Q: The target is a polyketide cyclase from Actinomycetes.

Target sequence: MARRDLVTGATTEVTVTVDLPPERVWDLAVDVTRIGEWSPECVRAGWTSRAGAVPRAGDRFRARNRYPDGFVATVECVVTEAVRPAVFAWVVLDDARDAARPGSLWRYDLRAAGKGTVVTQTFTHGPGLTGLREGAESGLGPEVVAGRLAQLRRNMTVTLRAMAGAAGR

Starting binder sequence: MSRIEEQTEELRRLREEVDRKFSGERAERFRKALDVIERFIRRIERSSDPEGGRFDRGFLEFMFELVRERI

Co-folded model of the target and the binder:
Amino acid sequence: MARRDLVTGATTEVTVTVDLPPERVWDLAVDVTRIGEWSPECVRAGWTSRAGAVPRAGDRFRARNRYPDGFVATVECVVTEAVRPAVFAWVVLDDARDAARPGSLWRYDLRAAGKGTVVTQTFTHGPGLTGLREGAESGLGPEVVAGRLAQLRRNMTVTLRAMAGAAGR
Amino acid sequence: MSRIEEQTEELRRLREEVDRKFSGERAERFRKALDVIERFIRRIERSSDPEGGRFDRGFLEFMFELVRERI
Repeated sequence: MARRDLVTGATTEVTVTVDLPPERVWDLAVDVTRIGEWSPECVRAGWTSRAGAVPRAGDRFRARNRYPDGFVATVECVVTEAVRPAVFAWVVLDDARDAARPGSLWRYDLRAAGKGTVVTQTFTHGPGLTGLREGAESGLGPEVVAGRLAQLRRNMTVTLRAMAGAAGR
Repeated sequence: MSRIEEQTEELRRLREEVDRKFSGERAERFRKALDVIERFIRRIERSSDPEGGRFDRGFLEFMFELVRERI
């Protein structure tokens, strides 16, 4: 019996409203050097391809994530879409470093709503190799996927709320 | 005791609990999840590349929590 691919395409999203115009929110979202201010997982990130410029597709950044046991790991990211002030999207590479077959895909979608902005952040698992993929092959595969998506949704909510708070400062 | 030694001992306890509480296909589903946990532990123990992209200590903690919640 062939195993189903429970992981590729698995997705979750969070939507919040921020009391700033879309241009201002977009500028916060693309400033990867500030991600450590609002992410519960990421310690810091930095551009590896450019400095001081408006991001565009193909730009690369590196993020360093801390885990509960104190381990810090580096992930490599490639911007796939950057359309100010509406979209900022990127992929996280696996060890194959093929941006067409990433470990995950991430995006912000922004739209104006009155004087503010509705921000949606979306995670989608890519075709690449990840720890989630191995866990999903276990006898608890659906539970592993659902549980990981719930964990990601919580972390994304914390991130968006913190970013919204930073926007008012 | 190192964090890995603690996790290895917890894995042993969870295997015993599964065998005590369940049988048949349900026990086997949990055993397969615990086998994934064991593979993560062994890779962490043997890793010469502490930043291997697929191996994620956060996933190890997640898998333990997931199993504990369901036993």

A: All structures and binding outcomes here are computer predictions, not measurements.

Q: The binder's L66, in helix 3, packs against the target's L140, E143 and V144. Is L66I expected to increase affinity?

A: Yes, an increase is expected. Isoleucine touches the same three residues. It is just as hydrophobic but branches closer to the backbone, which may suit this largely nonpolar patch better. This mutant becomes the reference, the design to beat.

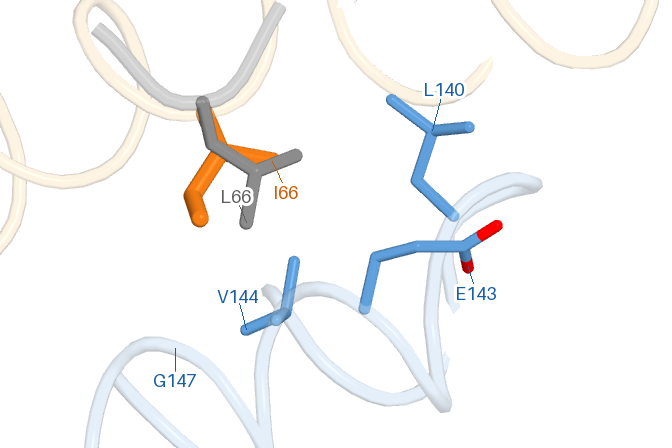
L66I beside the target's L140, E143 and V144, with the old side chain in gray, the new one in orange and target residues in blue. Each close-up shows one of several predicted models, with close polar atoms joined by dashes; only those that persist from model to model count as bonds in the text.

Q: E9, in binder helix 1, makes no lasting contact with the target. Is E9A bad news for binding?

A: Neither good nor bad, as predicted. Alanine also stays clear of the target, so the missing charge probably has little bearing on the interface. The reference keeps E9.

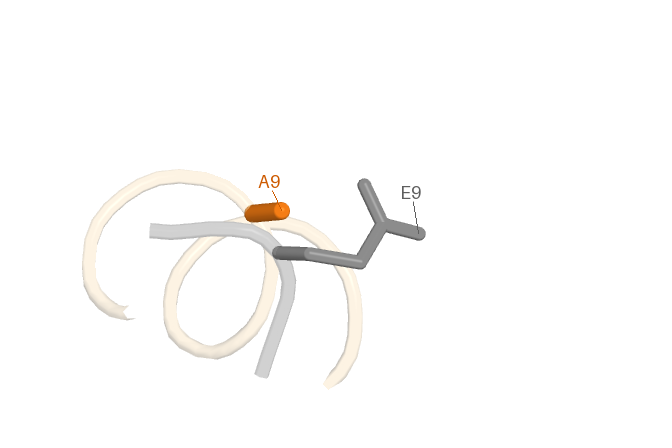
E9A, with no target residue near enough to draw.

Q: E51, in the binder's loop, rests against the target's F71. Is E51D worth synthesizing for tighter binding?

A: Probably not; predicted binding looks unchanged. The shorter aspartate keeps the charge but gives up F71 and only grazes the target's A73 and T74. The F71 contact seems dispensable at this position. E51 stays.

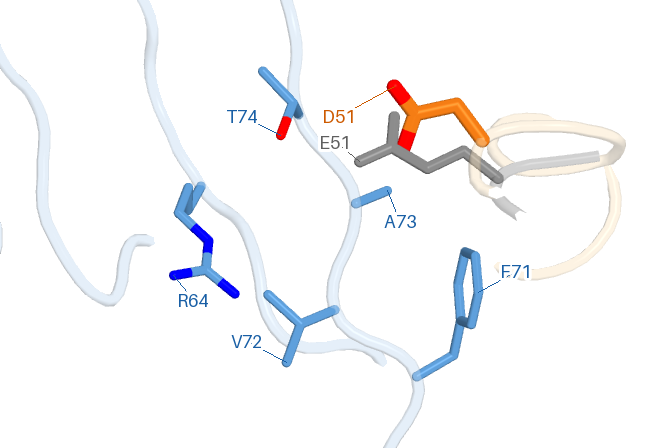
E51D near the target's F71, A73 and T74.

Q: R43, in binder helix 2, forms a salt bridge with the target's E134. Should R43Q raise the affinity?

A: No; a decrease is expected. Neutral glutamine hardly reaches E134. The binder's R39 also loses its bridge to that glutamate, and I66 loses contact with the target's V144. The weakened charge pairing is the likely cause, and R43 is kept.

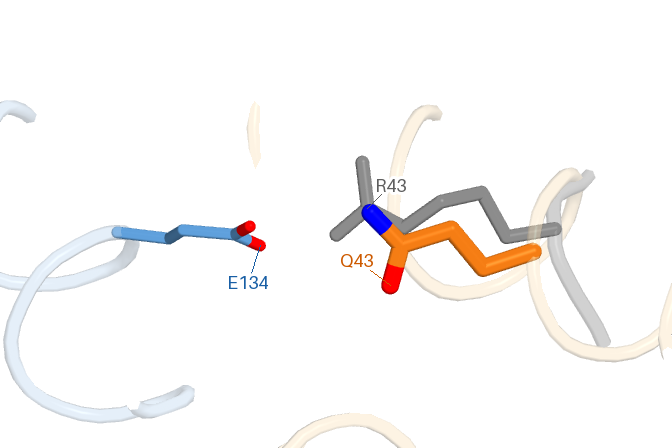
R43Q next to the target's E134.

Q: The binder's loop residue R54 packs against the target's F71 and A73, hydrogen-bonds to the T74 backbone and forms a salt bridge with D95, though it sits near the positive R97. Does R54Y spell trouble?

A: Yes, the prediction is bad news. Tyrosine lies against the target's N65, Y67, A73 and V75, with hydrogen bonds to N65 and Y67. These apparently don't replace what arginine offered through D95, T74 and F71, so the reference keeps R54.

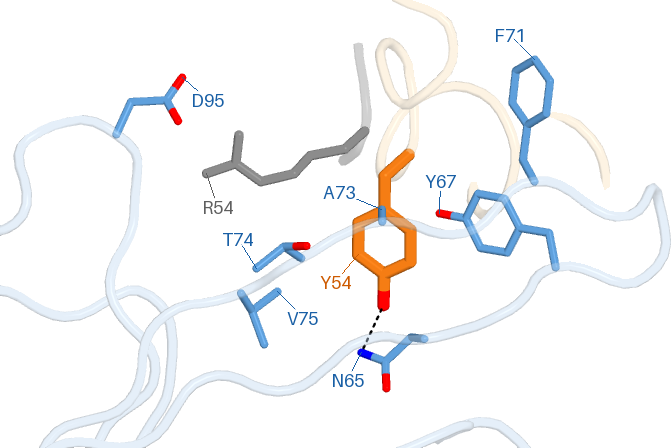
R54Y among the target's N65, Y67, F71, A73, T74 and D95.

Q: R39, in binder helix 2, also has a salt bridge to the target's E134. Is R39K worth making?

A: Probably not; modelled binding is about the same. Lysine is still positive but only brushes E134. This bridge may be a secondary one, or a nearby positive charge may be enough. The change is not carried forward.

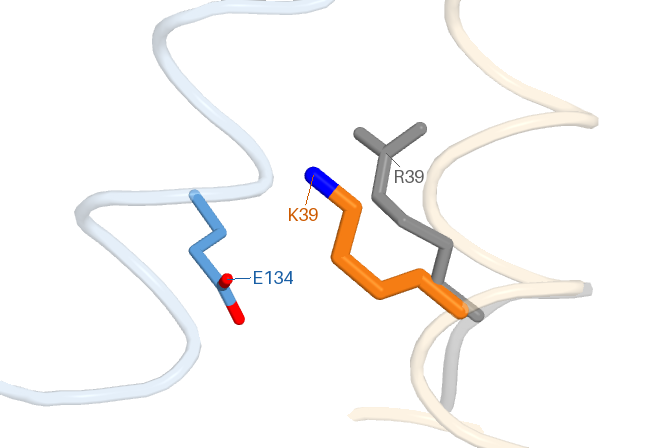
R39K next to the target's E134.

Q: Back at the binder's R43 and its bridge to the target's E134, is R43A expected to increase affinity?

A: No, it is expected to lower it. Alanine has no steady hold on the target. The binder's loop contacts shift too: D56 gains a hydrogen bond to the target's Y67, while R54 leaves A73. Since glutamine and alanine both do worse, position 43 probably needs a long, positive side chain. The arginine remains.

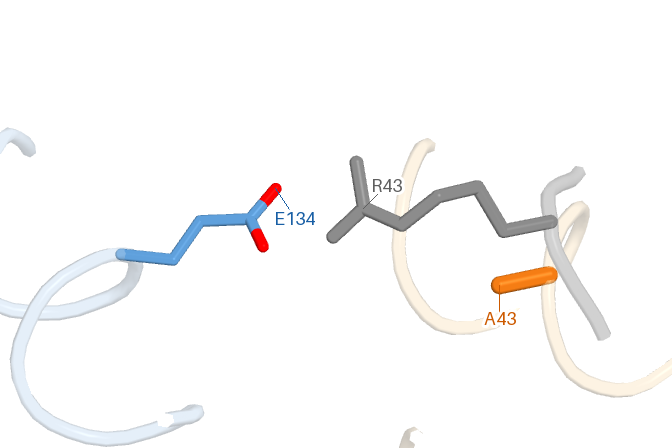
R43A with the target's E134.

Q: R57, in binder helix 3, pairs with the target's D69 and leans on F71. Is R57V bad news?

A: Yes, predicted binding is weaker. Valine packs against the target's Y67 and F71, and the binder's I4 and I44 also meet F71, but the salt bridge is gone. Arginine can offer its hydrocarbon stem to a ring and its charged tip to an acid, and the extra nonpolar contact seems a poor substitute. R57 stays.

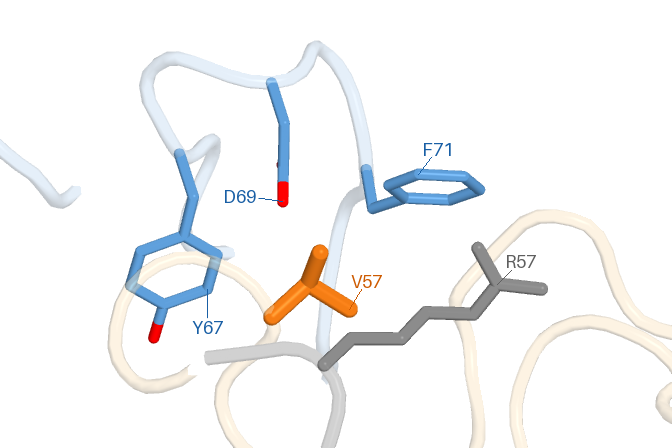
R57V beside the target's Y67, D69 and F71.

Q: P50, in the binder's loop, has no consistent contact with the target. Would P50S be worth synthesizing?

A: Probably not; the computed binding holds level. Serine merely skims the target's F71, and proline's rigidity doesn't appear essential here. The reference is unchanged.

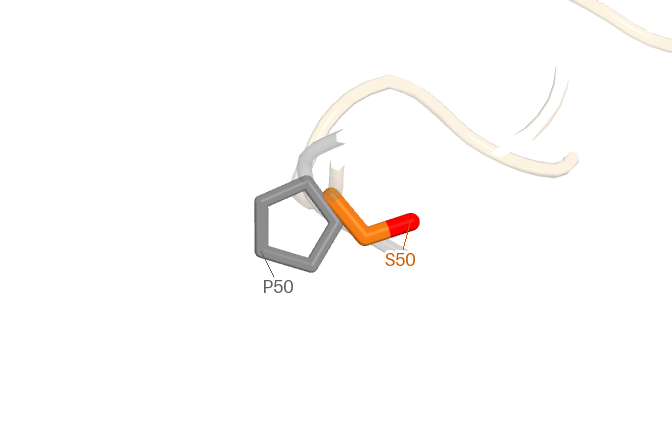
P50S, shown without target residues because none is close enough.

Q: In binder helix 2, K32 grazes the target's S138 and G139. In helix 3, G58 grazes Y67, and F62 packs against V144, G147 and R148. Is K32R+G58E+F62L expected to increase affinity?

A: Yes, an increase is expected. R32 makes the same light contacts as lysine. E58 packs against the target's Y67 and forms a salt bridge with R148, despite lying near the negative E41. The smaller L62 keeps G147 and R148 but lets go of V144. The new bridge is a plausible contributor, though no change is tested alone. All three enter the reference.

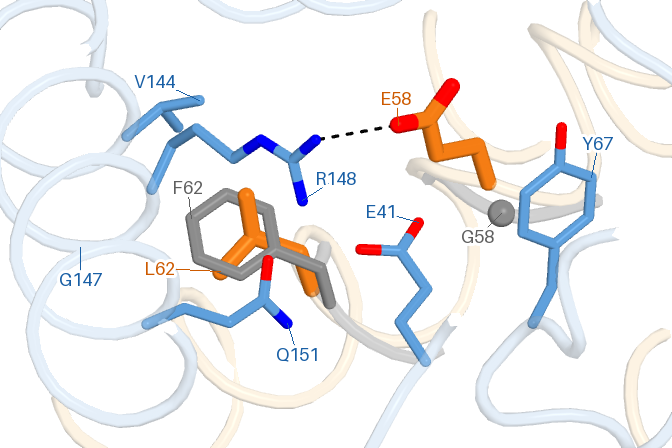
G58E and F62L with the target's E41, Y67, V144, G147 and R148.

Q: Q7, in binder helix 1, just reaches the target's D69. The loop's F55 packs against D94, D95 and T130, and F59 in helix 3 against T130, G131, L132 and R148. Is Q7K+F55M+F59Y bad news for binding?

A: It is predicted to be neither good nor bad. K7 touches the target's F71 and bridges to D69, while the binder's R57 loses its own bridge there. M55 lies against L129 and T130, and Y59 keeps the phenylalanine's contacts except T130. Gains and losses may cancel, with one D69 partner replacing another. None of the three is kept.

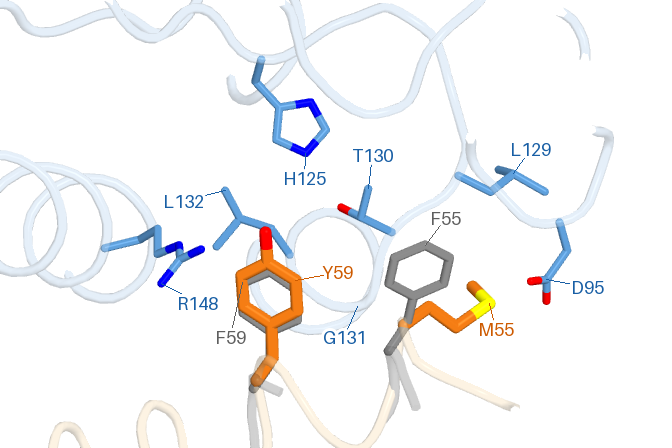
F55M and F59Y near the target's D95, L129, T130, G131, L132 and R148.

Q: V36, in binder helix 2, packs against the target's E134. R54 now touches Y67 and A73 and pairs with D95, while F55 contacts D94, D95 and T130. Is V36R+R54T+F55H worth making for tighter binding?

A: No, it is predicted to bind far worse. R36 gains a hydrogen bond to the target's E134 backbone and a salt bridge with E137, but the binder's R39 loses its E134 bridge. T54 keeps Y67 and A73 without the D95 bridge, H55 retains only T130, and the binder's E51 comes away from A73 and T74. Arginine crowding in helix 2 or a loosened loop could be responsible, but the effects can't be separated. The reference stands.

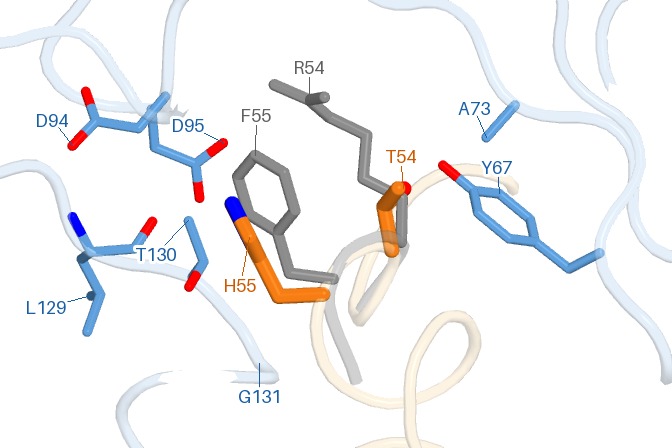
R54T and F55H near the target's Y67, A73, D94, D95 and T130.

Q: The binder's F59 lies against the target's T130, G131, L132 and R148. Should F59Q on its own increase affinity?

A: No; a decrease is expected. Glutamine keeps G131 and L132 but loses T130 and R148. A broad ring probably covers this patch better than a slim polar chain, which fits with tyrosine keeping the R148 contact in the earlier, roughly neutral triple mutant. F59 is retained.

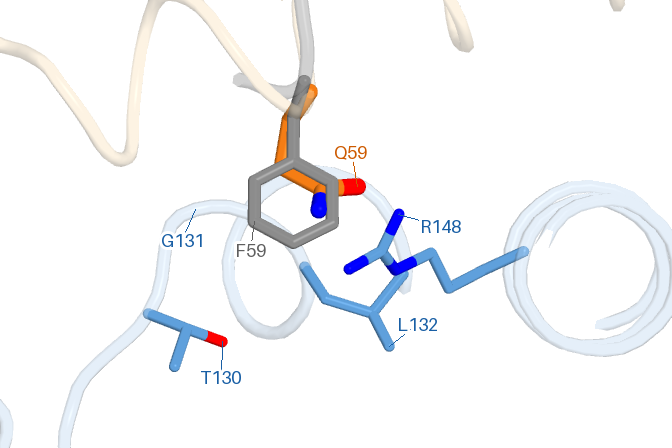
F59Q with the target's T130, G131, L132 and R148.

Q: In binder helix 2, R29 rests on the target's G139 and V36 on E134. In helix 3, R57 bridges to D69 and touches F71. Is R29H+V36H+R57V bad news?

A: Yes, the prediction is very bad news. The binder can no longer be placed reliably on the target, so there are no new contacts to trust. R57V is already unfavorable alone in an earlier reference, and the histidines may add to the harm, but their share is unknown. All three are dropped.

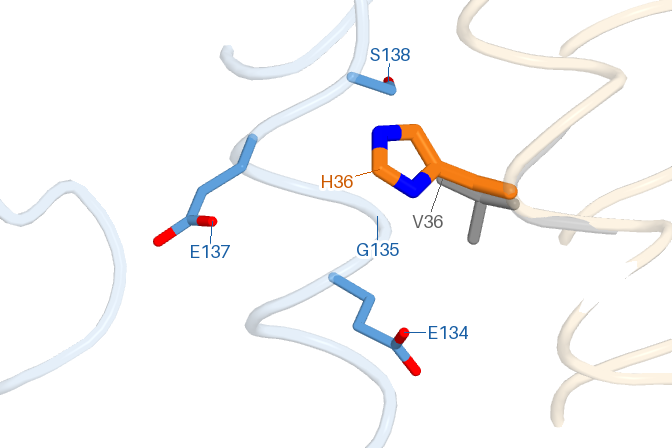
V36H, laid onto the reference's pose, near the target's E134, G135, E137 and S138.

Q: The binder's F55 packs against the target's D94, D95 and T130. Is the F55G variant worth synthesizing?

A: Yes, likely worth it, as predicted binding improves. Glycine itself makes no steady contact, but its neighbors rearrange. The binder's R54 gains a backbone-to-backbone hydrogen bond with the target's G131, R57 meets Y67, and E58 packs against R148, although E51 loses contacts with R64, A73 and T74. Removing a bulky ring from beside two aspartates and freeing the backbone may let the loop settle better. This mutant is the new reference.

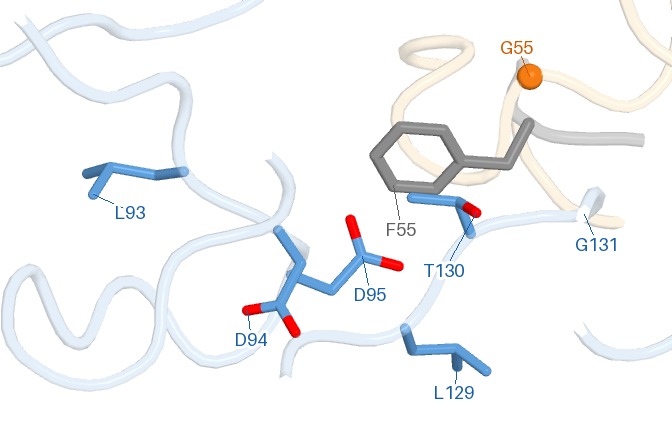
F55G near the target's D94, D95, T130 and G131.

Q: E69, in binder helix 3, has no stable contact with the target. Is E69A expected to increase affinity?

A: No; essentially no change is expected. Alanine doesn't engage the target either, so this position probably lies outside the interface. E69 stays.

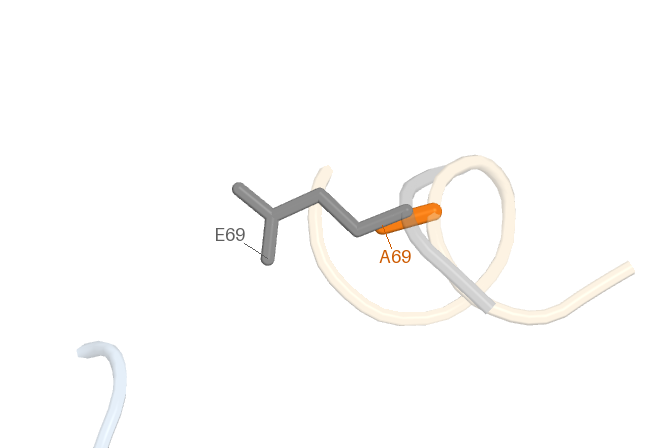
E69A, with no target residue close enough to show.

Q: Which design comes out best overall?

A: The one carrying K32R+F55G+G58E+F62L+L66I. It has a confidently modelled interface and is predicted to bind far better than the start.

Final binder sequence: MSRIEEQTEELRRLREEVDRKFSGERAERFRRALDVIERFIRRIERSSDPEGGRGDREFLELMFEIVRERI

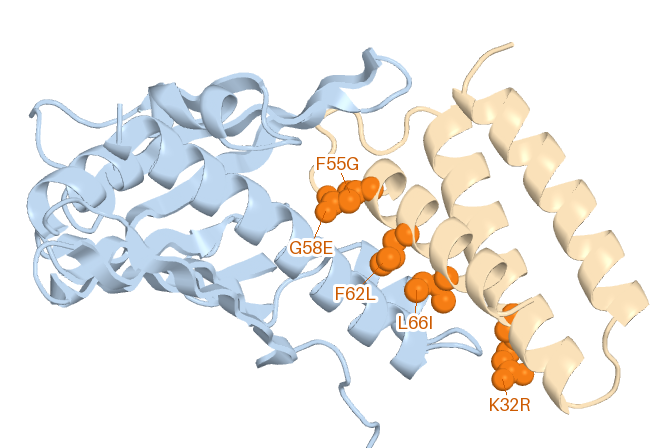
The final complex, with the target in pale blue, the binder in pale orange and side chains that differ from the start as orange spheres.

Q: What does this target want from a binder?

A: The predictions favor a hydrophobic center bordered by matched charges. The binder's F30, A33, V36, F40, F59, L62, M63 and I66 cover the target's surface from T130 to R148. Isoleucine is preferred to leucine at 66, and an aromatic ring appears to suit 59.

Around that center, the predictions favor arginine at binder position 43 for the target's E134, and at 57 for D69 and the neighboring rings. The binder's R29 pairs with the target's E143 and E58 with R148, though neither is tested alone. In the loop, arginine does better than tyrosine at 54, and glycine better than phenylalanine at 55.

The predictions argue against neutral replacements at 43 or 57 and a slim polar residue at 59. Larger polar residues at 36 call for caution, since both mutants containing one fare far worse, though each carries other changes. The changes tried at binder positions 9, 39, 50, 51 and 69 make little predicted difference.